Side-chain substitutions in a minibinder against a carrier domain

A methionine, its long and flexible side chain carried on a loop between helices, is the most distinctive residue of the site considered here. It lies among hydrophobic, polar and charged neighbours on the target, a carrier domain-containing protein from Caulobacteraceae.

Target sequence: MIAEQRRAACDPRIDGIVQGLLAKRGRPAVTDLDQDLNEAGLTSVDMVNLMLAVEGEFDIEIPAALMKPEHFRTLRAIEALVAKVTAA

Starting binder, a helical protein of 89 residues: NKNKKKKIKEEIYEELKNLIAKLAEYWPYGDDEVIDEAEELIEKIEKEMEELDEDEISEEIKRKFKKAKEMLEEIKKRREEKKKEEKKD

This is the structural model for those sequences.
Amino acid sequence: MIAEQRRAACDPRIDGIVQGLLAKRGRPAVTDLDQDLNEAGLTSVDMVNLMLAVEGEFDIEIPAALMKPEHFRTLRAIEALVAKVTAA
Amino acid sequence: NKNKKKKIKEEIYEELKNLIAKLAEYWPYGDDEVIDEAEELIEKIEKEMEELDEDEISEEIKRKFKKAKEMLEEIKKRREEKKKEEKKD
């Protein structure tokens, strides 16, 4: 049984971006893919910076209509959004 | 002068970071002051980009600037929608 793999299943690039922003704010790391990142301490500015960092890291353009906090609320949501934009 | 162009690139980067921070504060909302200040920054960045050749502006900067303009247009759209809703009441 590999329970650690579910926690590590998040794309390391997305995980690294999010944990870096949390560390900048002095917040503990987030390991739950469904934890609300705003409740974890990321601000509206952090969310925009997160969106832009994801665009640069994955070399994608996220439509402005999809650059809403709800699509970046959790690690799971971010991965889903990236997969959706990348598949398009 | 390469040193002058390097300073212009650094200024564009800082101004773009400030623009995005301003747009993000209440994203996707904002008032007329946010809109006016964002438009001022966009104009300033455009003038500074004119000092550079197209290949001297990184794709990252171009992408971020395009995105900032799109964010501003969404804020304007929502501001106008909010004004219409307030008039109904």

All structures and binding outcomes here are predictions from modelled interfaces, not measurements. Each variant is built on the best design so far, called the reference, and compared with it. The first reference is the starting binder, which the model cannot place on the target with confidence.

1. The first variant combines I20K, K66H and E70M, and is predicted to bind more weakly than the reference. Binder position 20, in helix 1, trades a hydrophobic side chain for a charged one, while the other two changes fall in helix 3. Neither design docks reliably, so contacts cannot explain the difference. The substitutions are dropped.

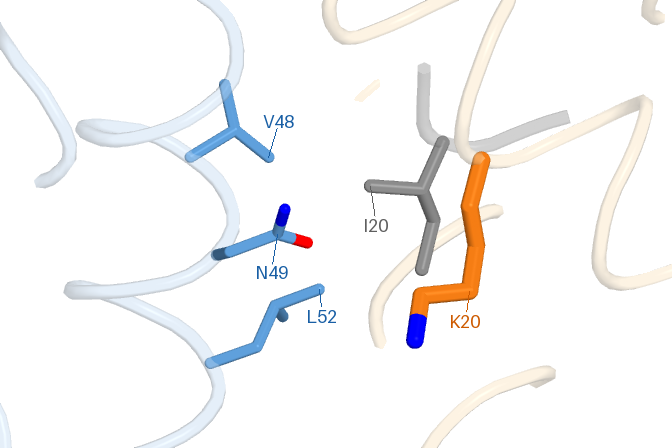
I20K near target Val48, Asn49 and Leu52, with the old side chain in gray, the new in orange and the target's residues in blue. Throughout, dashed lines are the polar contacts of just the one model drawn; the discussion ignores those that don't recur across predictions.

2. Engineered into the reference, R78Q leaves predicted binding about the same. It removes a positive charge from helix 3, but the binder's placement stays uncertain, and the reference stands.

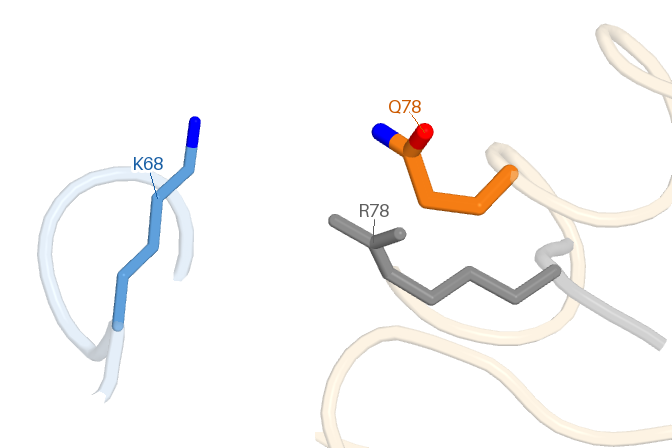
R78Q with target Lys68.

3. Introducing A24V and E25Q brings a decline in predicted binding. Helix 1 gains a small branched side chain and loses a negative charge. There is still no dependable pose from which to read a cause, and neither change is kept.

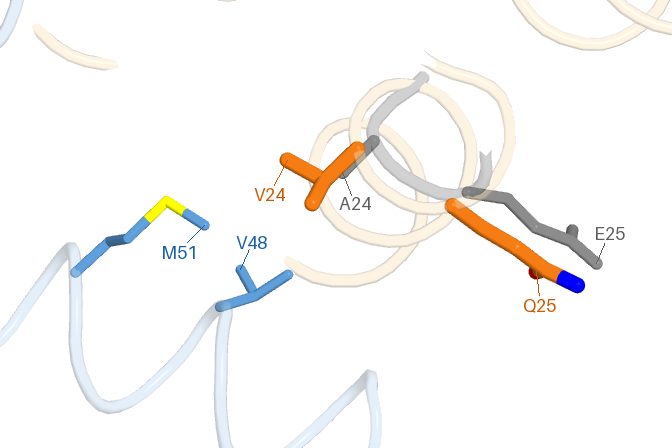
A24V and E25Q with target Val48 and Met51, the old binder laid onto the new pose.

4. The complex with the binder bearing A24Y and E25D is predicted to be far tighter than with the reference. A defined pose now appears. Binder Tyr24 rests against target Met47, Met51, Met67, Lys68, Pro69 and Phe72, and binder Asp25 forms a hydrogen bond with target Ser44. The broad ring plausibly covers a largely hydrophobic patch that alanine cannot fill, with the short carboxylate securing a hydroxyl beside it. Their separate shares are unknown, and both pass into the new reference.

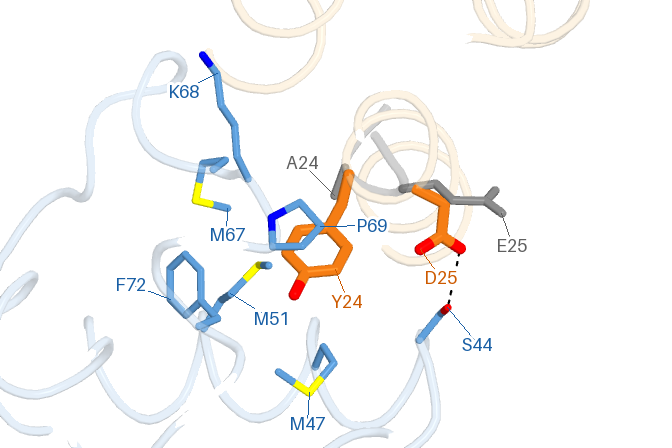
A24Y and E25D with target Ser44, Met47, Met51, Met67, Pro69 and Phe72, the old binder laid onto the new pose.

5. Together, Y24L, D25N and E70F are predicted to destabilize the complex severely. The model no longer finds a trustworthy pose. Leucine lacks the flat face of binder Tyr24, asparagine lacks the charge of Asp25, and a bulky ring replaces Glu70, which only grazed target Ala64. Any of these could contribute, and the reference is retained.

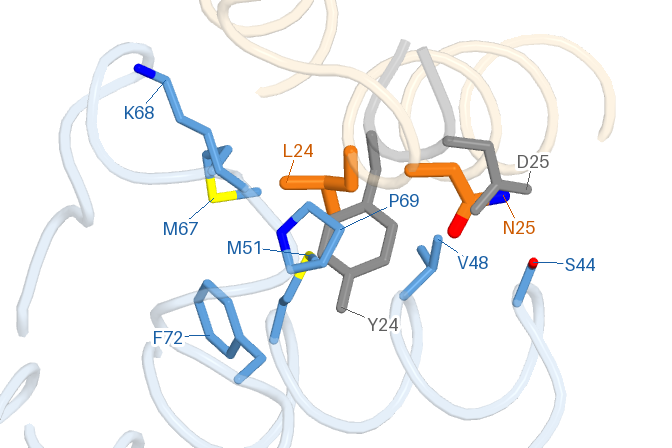
Y24L and D25N with target Ser44, Met51, Met67, Pro69 and Phe72, the variant laid onto the earlier design's pose.

6. The variant carrying E70D and M71F is expected to bind far more weakly than the reference. Binder position 70 still just brushes target Ala64. Met71 lay against target Ala64 and Met67, whereas Phe71 meets only Met67. Binder Pro28 also parts from target Pro69 and binder Lys67 from Ala64, while binder Arg78 approaches the like-charged target Lys68. These scattered changes suggest that the binder sits less well overall, and the pair is discarded.

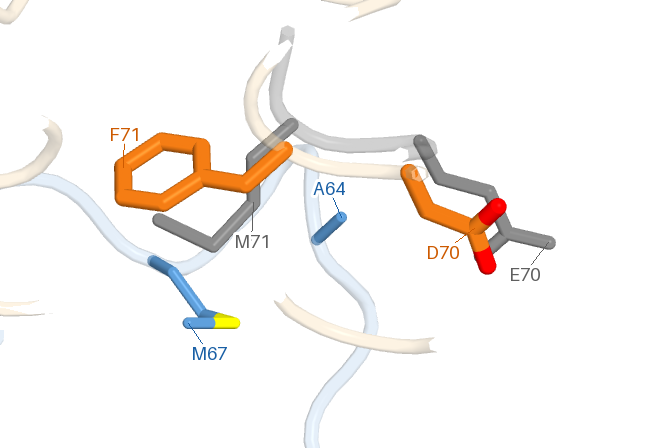
M71F and E70D with target Ala64 and Met67.

7. Engineered into helix 3, K64V tightens predicted binding. Binder Lys64 packed against target Leu52 and formed a salt bridge with Glu55. Valine makes only glancing contact with Leu52, and binder Lys67 loses its contact with target Ala64. The contacts therefore do not explain the gain, although a compact nonpolar group may be easier to accommodate beside a leucine. Val64 joins the reference.

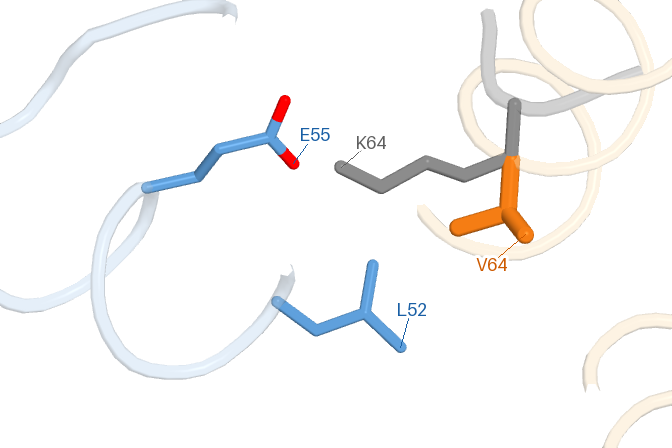
K64V with target Leu52 and Glu55.

8. Introducing Y24T produces a large decline in predicted binding. Where binder Tyr24 reached target Met47, Met51, Met67, Lys68, Pro69 and Phe72, threonine reaches only Pro69. As a single substitution, this isolates the importance of position 24, and a small polar side chain probably leaves most of the hydrophobic patch uncovered. Tyr24 stays.

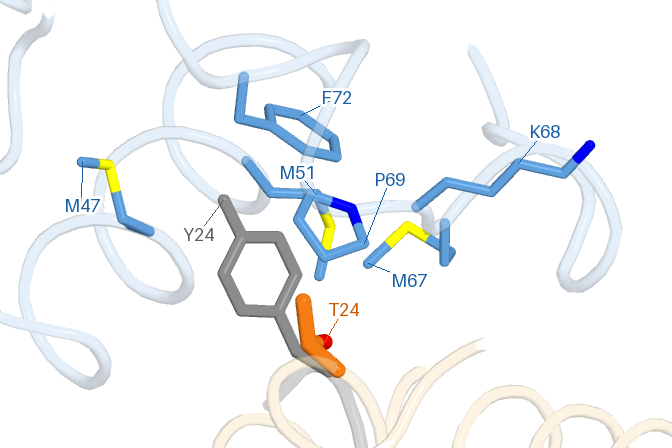
Y24T with target Met47, Met51, Met67, Lys68, Pro69 and Phe72.

9. With E60Y and M71Y, the modelled complex is looser than that of the reference. Binder Tyr60 skims target Leu52, where glutamate had no lasting contact. Tyr71 keeps the methionine's packing on target Ala64 and Met67 and adds a hydrogen bond to the Met67 backbone. However, binder Tyr24 loses target Met67, Lys68 and Phe72, and binder Arg78 nears target Lys68. The cost at position 24 may outweigh the new bond, and the variant is set aside.

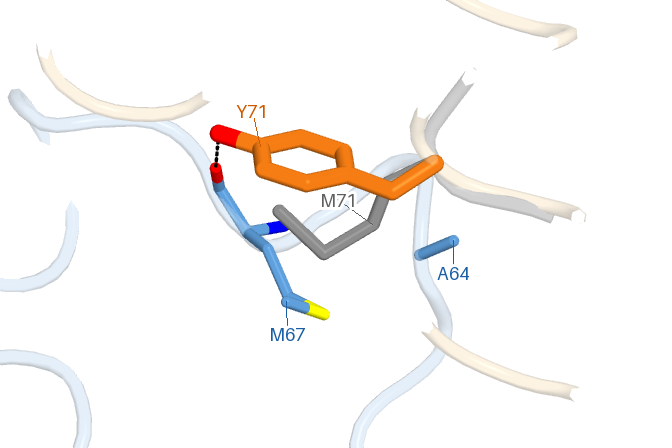
M71Y with target Ala64 and Met67.

10. The computed effect of G30A is to destabilize the complex. Neither side chain in this binder loop has steady contact with the target, so the interface offers no explanation. Glycine permits backbone angles that alanine disfavors, which the loop may need. Gly30 is retained.

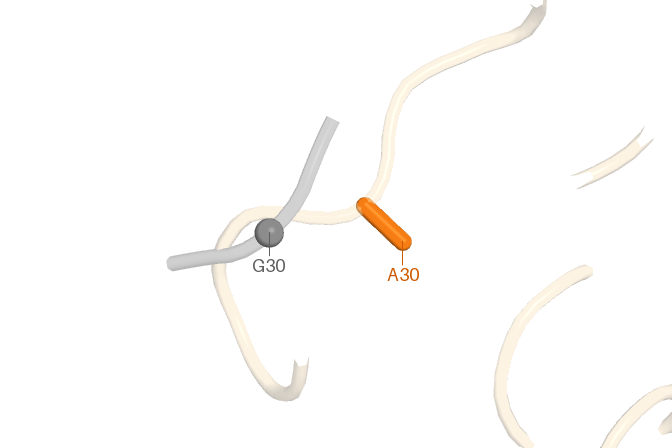
G30A, with no target residue close enough to be drawn.

11. A variant with I20T, A21V and K67D is predicted to bind much more weakly than the reference. It has no reliable pose. In the reference, binder Ile20 packs against target Val48, and Ala21 against Ser44 and Val45. Binder Lys67 forms a salt bridge with target Glu55, donates a hydrogen bond to the Ile62 backbone and lies along Met67. Aspartate would be expected to repel Glu55, but a more polar residue at 20 or a bulkier one at 21 could also be responsible. None is adopted.

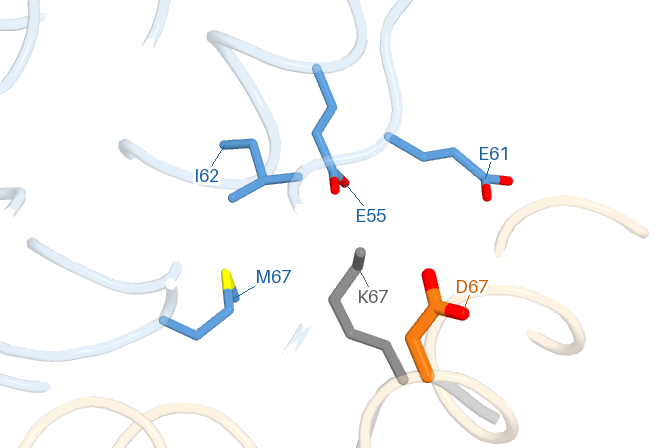
K67D with target Glu55, Glu61, Ile62 and Met67, the variant laid onto the earlier design's pose.

12. Built into the reference, I20M and M71Y loosen predicted binding. Binder Met20 contacts target Val48 just as isoleucine did. Tyr71 packs on target Met67 and bonds to its backbone, but gives up Ala64. Binder Tyr24 again loses target Met67, Lys68 and Phe72. Seen now with two different companion substitutions, this loss suggests that the two tyrosines compete for room around Met67. The reference is unchanged.

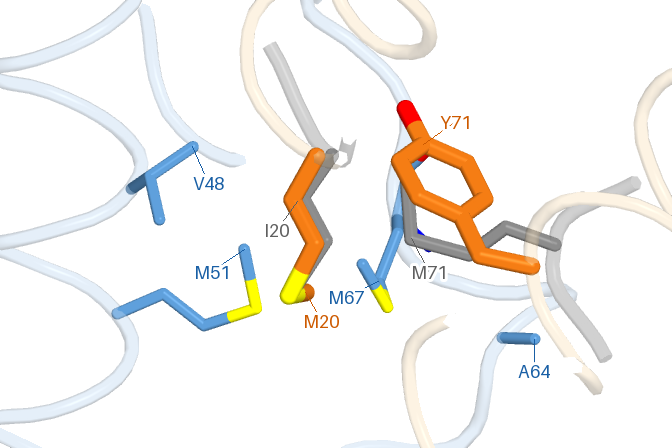
M71Y and I20M with target Val48, Met51, Ala64 and Met67.

13. Introducing E50G and K88N gives no appreciable shift in predicted binding. Binder position 50, in helix 2, and position 88, near the C-terminus, have no persistent target contact before or after, which fits the neutral result. Neither substitution is carried forward.

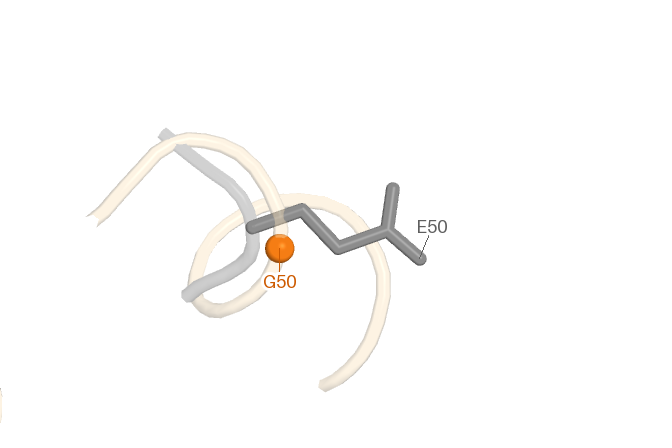
E50G, with no target residue near enough to be drawn.

14. The complex with the binder bearing K17R, K67Q and M71L is predicted to be far looser than with the reference. The pose becomes uncertain, and three sets of contacts are at stake. Binder Lys17 lay across target Val48 and Leu52 and hydrogen-bonded to Asn49, Met71 packed on target Ala64 and Met67, and binder Lys67 paired with Glu55. Glutamine cannot form that salt bridge. Both variants that remove Lys67 fare very badly, which implicates it without isolating it. The reference stands.

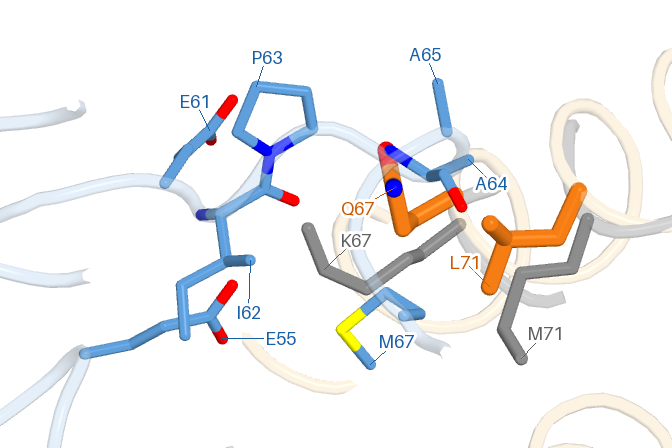
K67Q and M71L with target Glu55, Ile62, Ala64 and Met67, the variant laid onto the earlier design's pose.

15. In combination, K22L, Y24F and M71Y are predicted to stabilize the complex. Binder position 22 has no steady target contact as either residue. Phe24 holds target Met47, Lys68, Pro69 and Phe72, though it relinquishes Met51 and Met67. Tyr71 packs on target Ala64 and Met67 and bonds to the Met67 backbone, while binder Arg78 comes close to target Lys68. Removing the hydroxyl at 24 may let both rings settle, since Lys68 and Phe72 now stay engaged in the presence of Tyr71. A contribution from Leu22 cannot be excluded, and all three enter the reference.

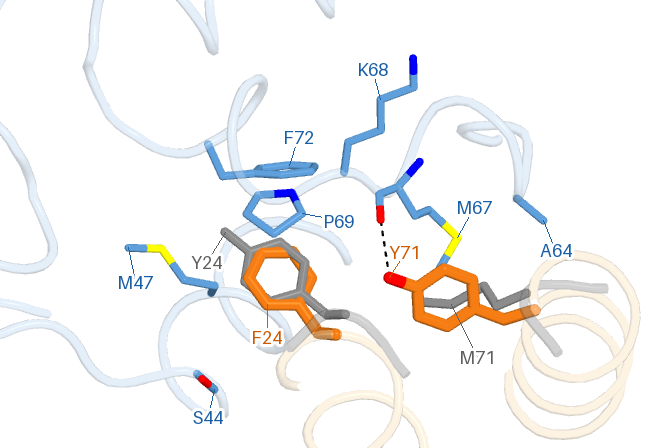
Y24F and M71Y with target Met47, Ala64, Met67, Lys68, Pro69 and Phe72.

16. The variant carrying W27Y is expected to bind more weakly than the reference. In this binder loop, tyrosine meets target Lys68 and Pro69 as tryptophan did, and binder Lys67 gains a contact with target Met51. Those contacts do not account for the decline, though the larger indole may cover the proline and the lysine's aliphatic stem more fully. Trp27 is kept.

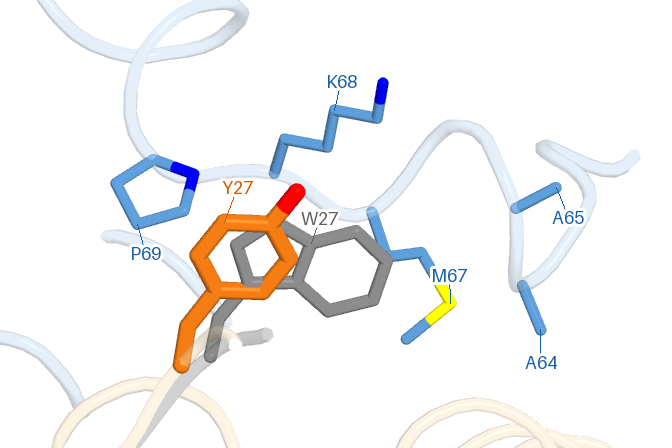
W27Y with target Ala64, Ala65, Met67, Lys68 and Pro69.

The best design overall is variant 15, which differs from the start by K22L, A24F, E25D, K64V and M71Y. Its interface is modelled with confidence, and its predicted binding is far stronger than that of the starting binder.

Final sequence: NKNKKKKIKEEIYEELKNLIALLFDYWPYGDDEVIDEAEELIEKIEKEMEELDEDEISEEIKRVFKKAKEYLEEIKKRREEKKKEEKKD

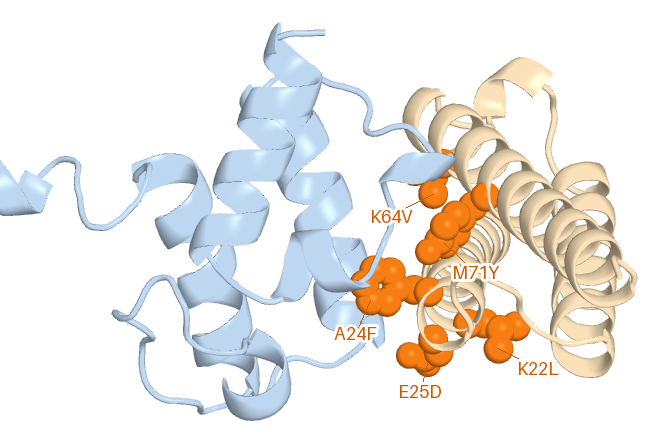
The whole final complex, with the target in pale blue, the binder in pale orange and the side chains that differ from the start as orange spheres.

The predictions favor, above all, an aromatic ring at binder position 24, set against target Met47, Lys68, Pro69 and Phe72. Beside it they favor tryptophan at 27, over Lys68 and Pro69, and retain aspartate at 25 as a partner for Ser44. The rest of helix 1 offers Lys17 to target Val48, Asn49 and Leu52, hydrophobic Ile20 to Val48, and small Ala21 to Ser44 and Val45, although none of these three is varied alone.

In helix 3, the favored design presents positive side chains at 63 and 67 to target Glu55, valine at 64 to Leu52, and Glu74 to Ala64 and Ala65. Position 71 packs on target Ala64 and Met67, with methionine preferred in designs carrying Tyr24 and tyrosine in the design carrying Phe24 and Leu22. The models argue against a small side chain at 24, tyrosine at 27 and alanine in place of Gly30. Less directly, they discourage tyrosines at both 24 and 71, and any loss of the positive charge at 67.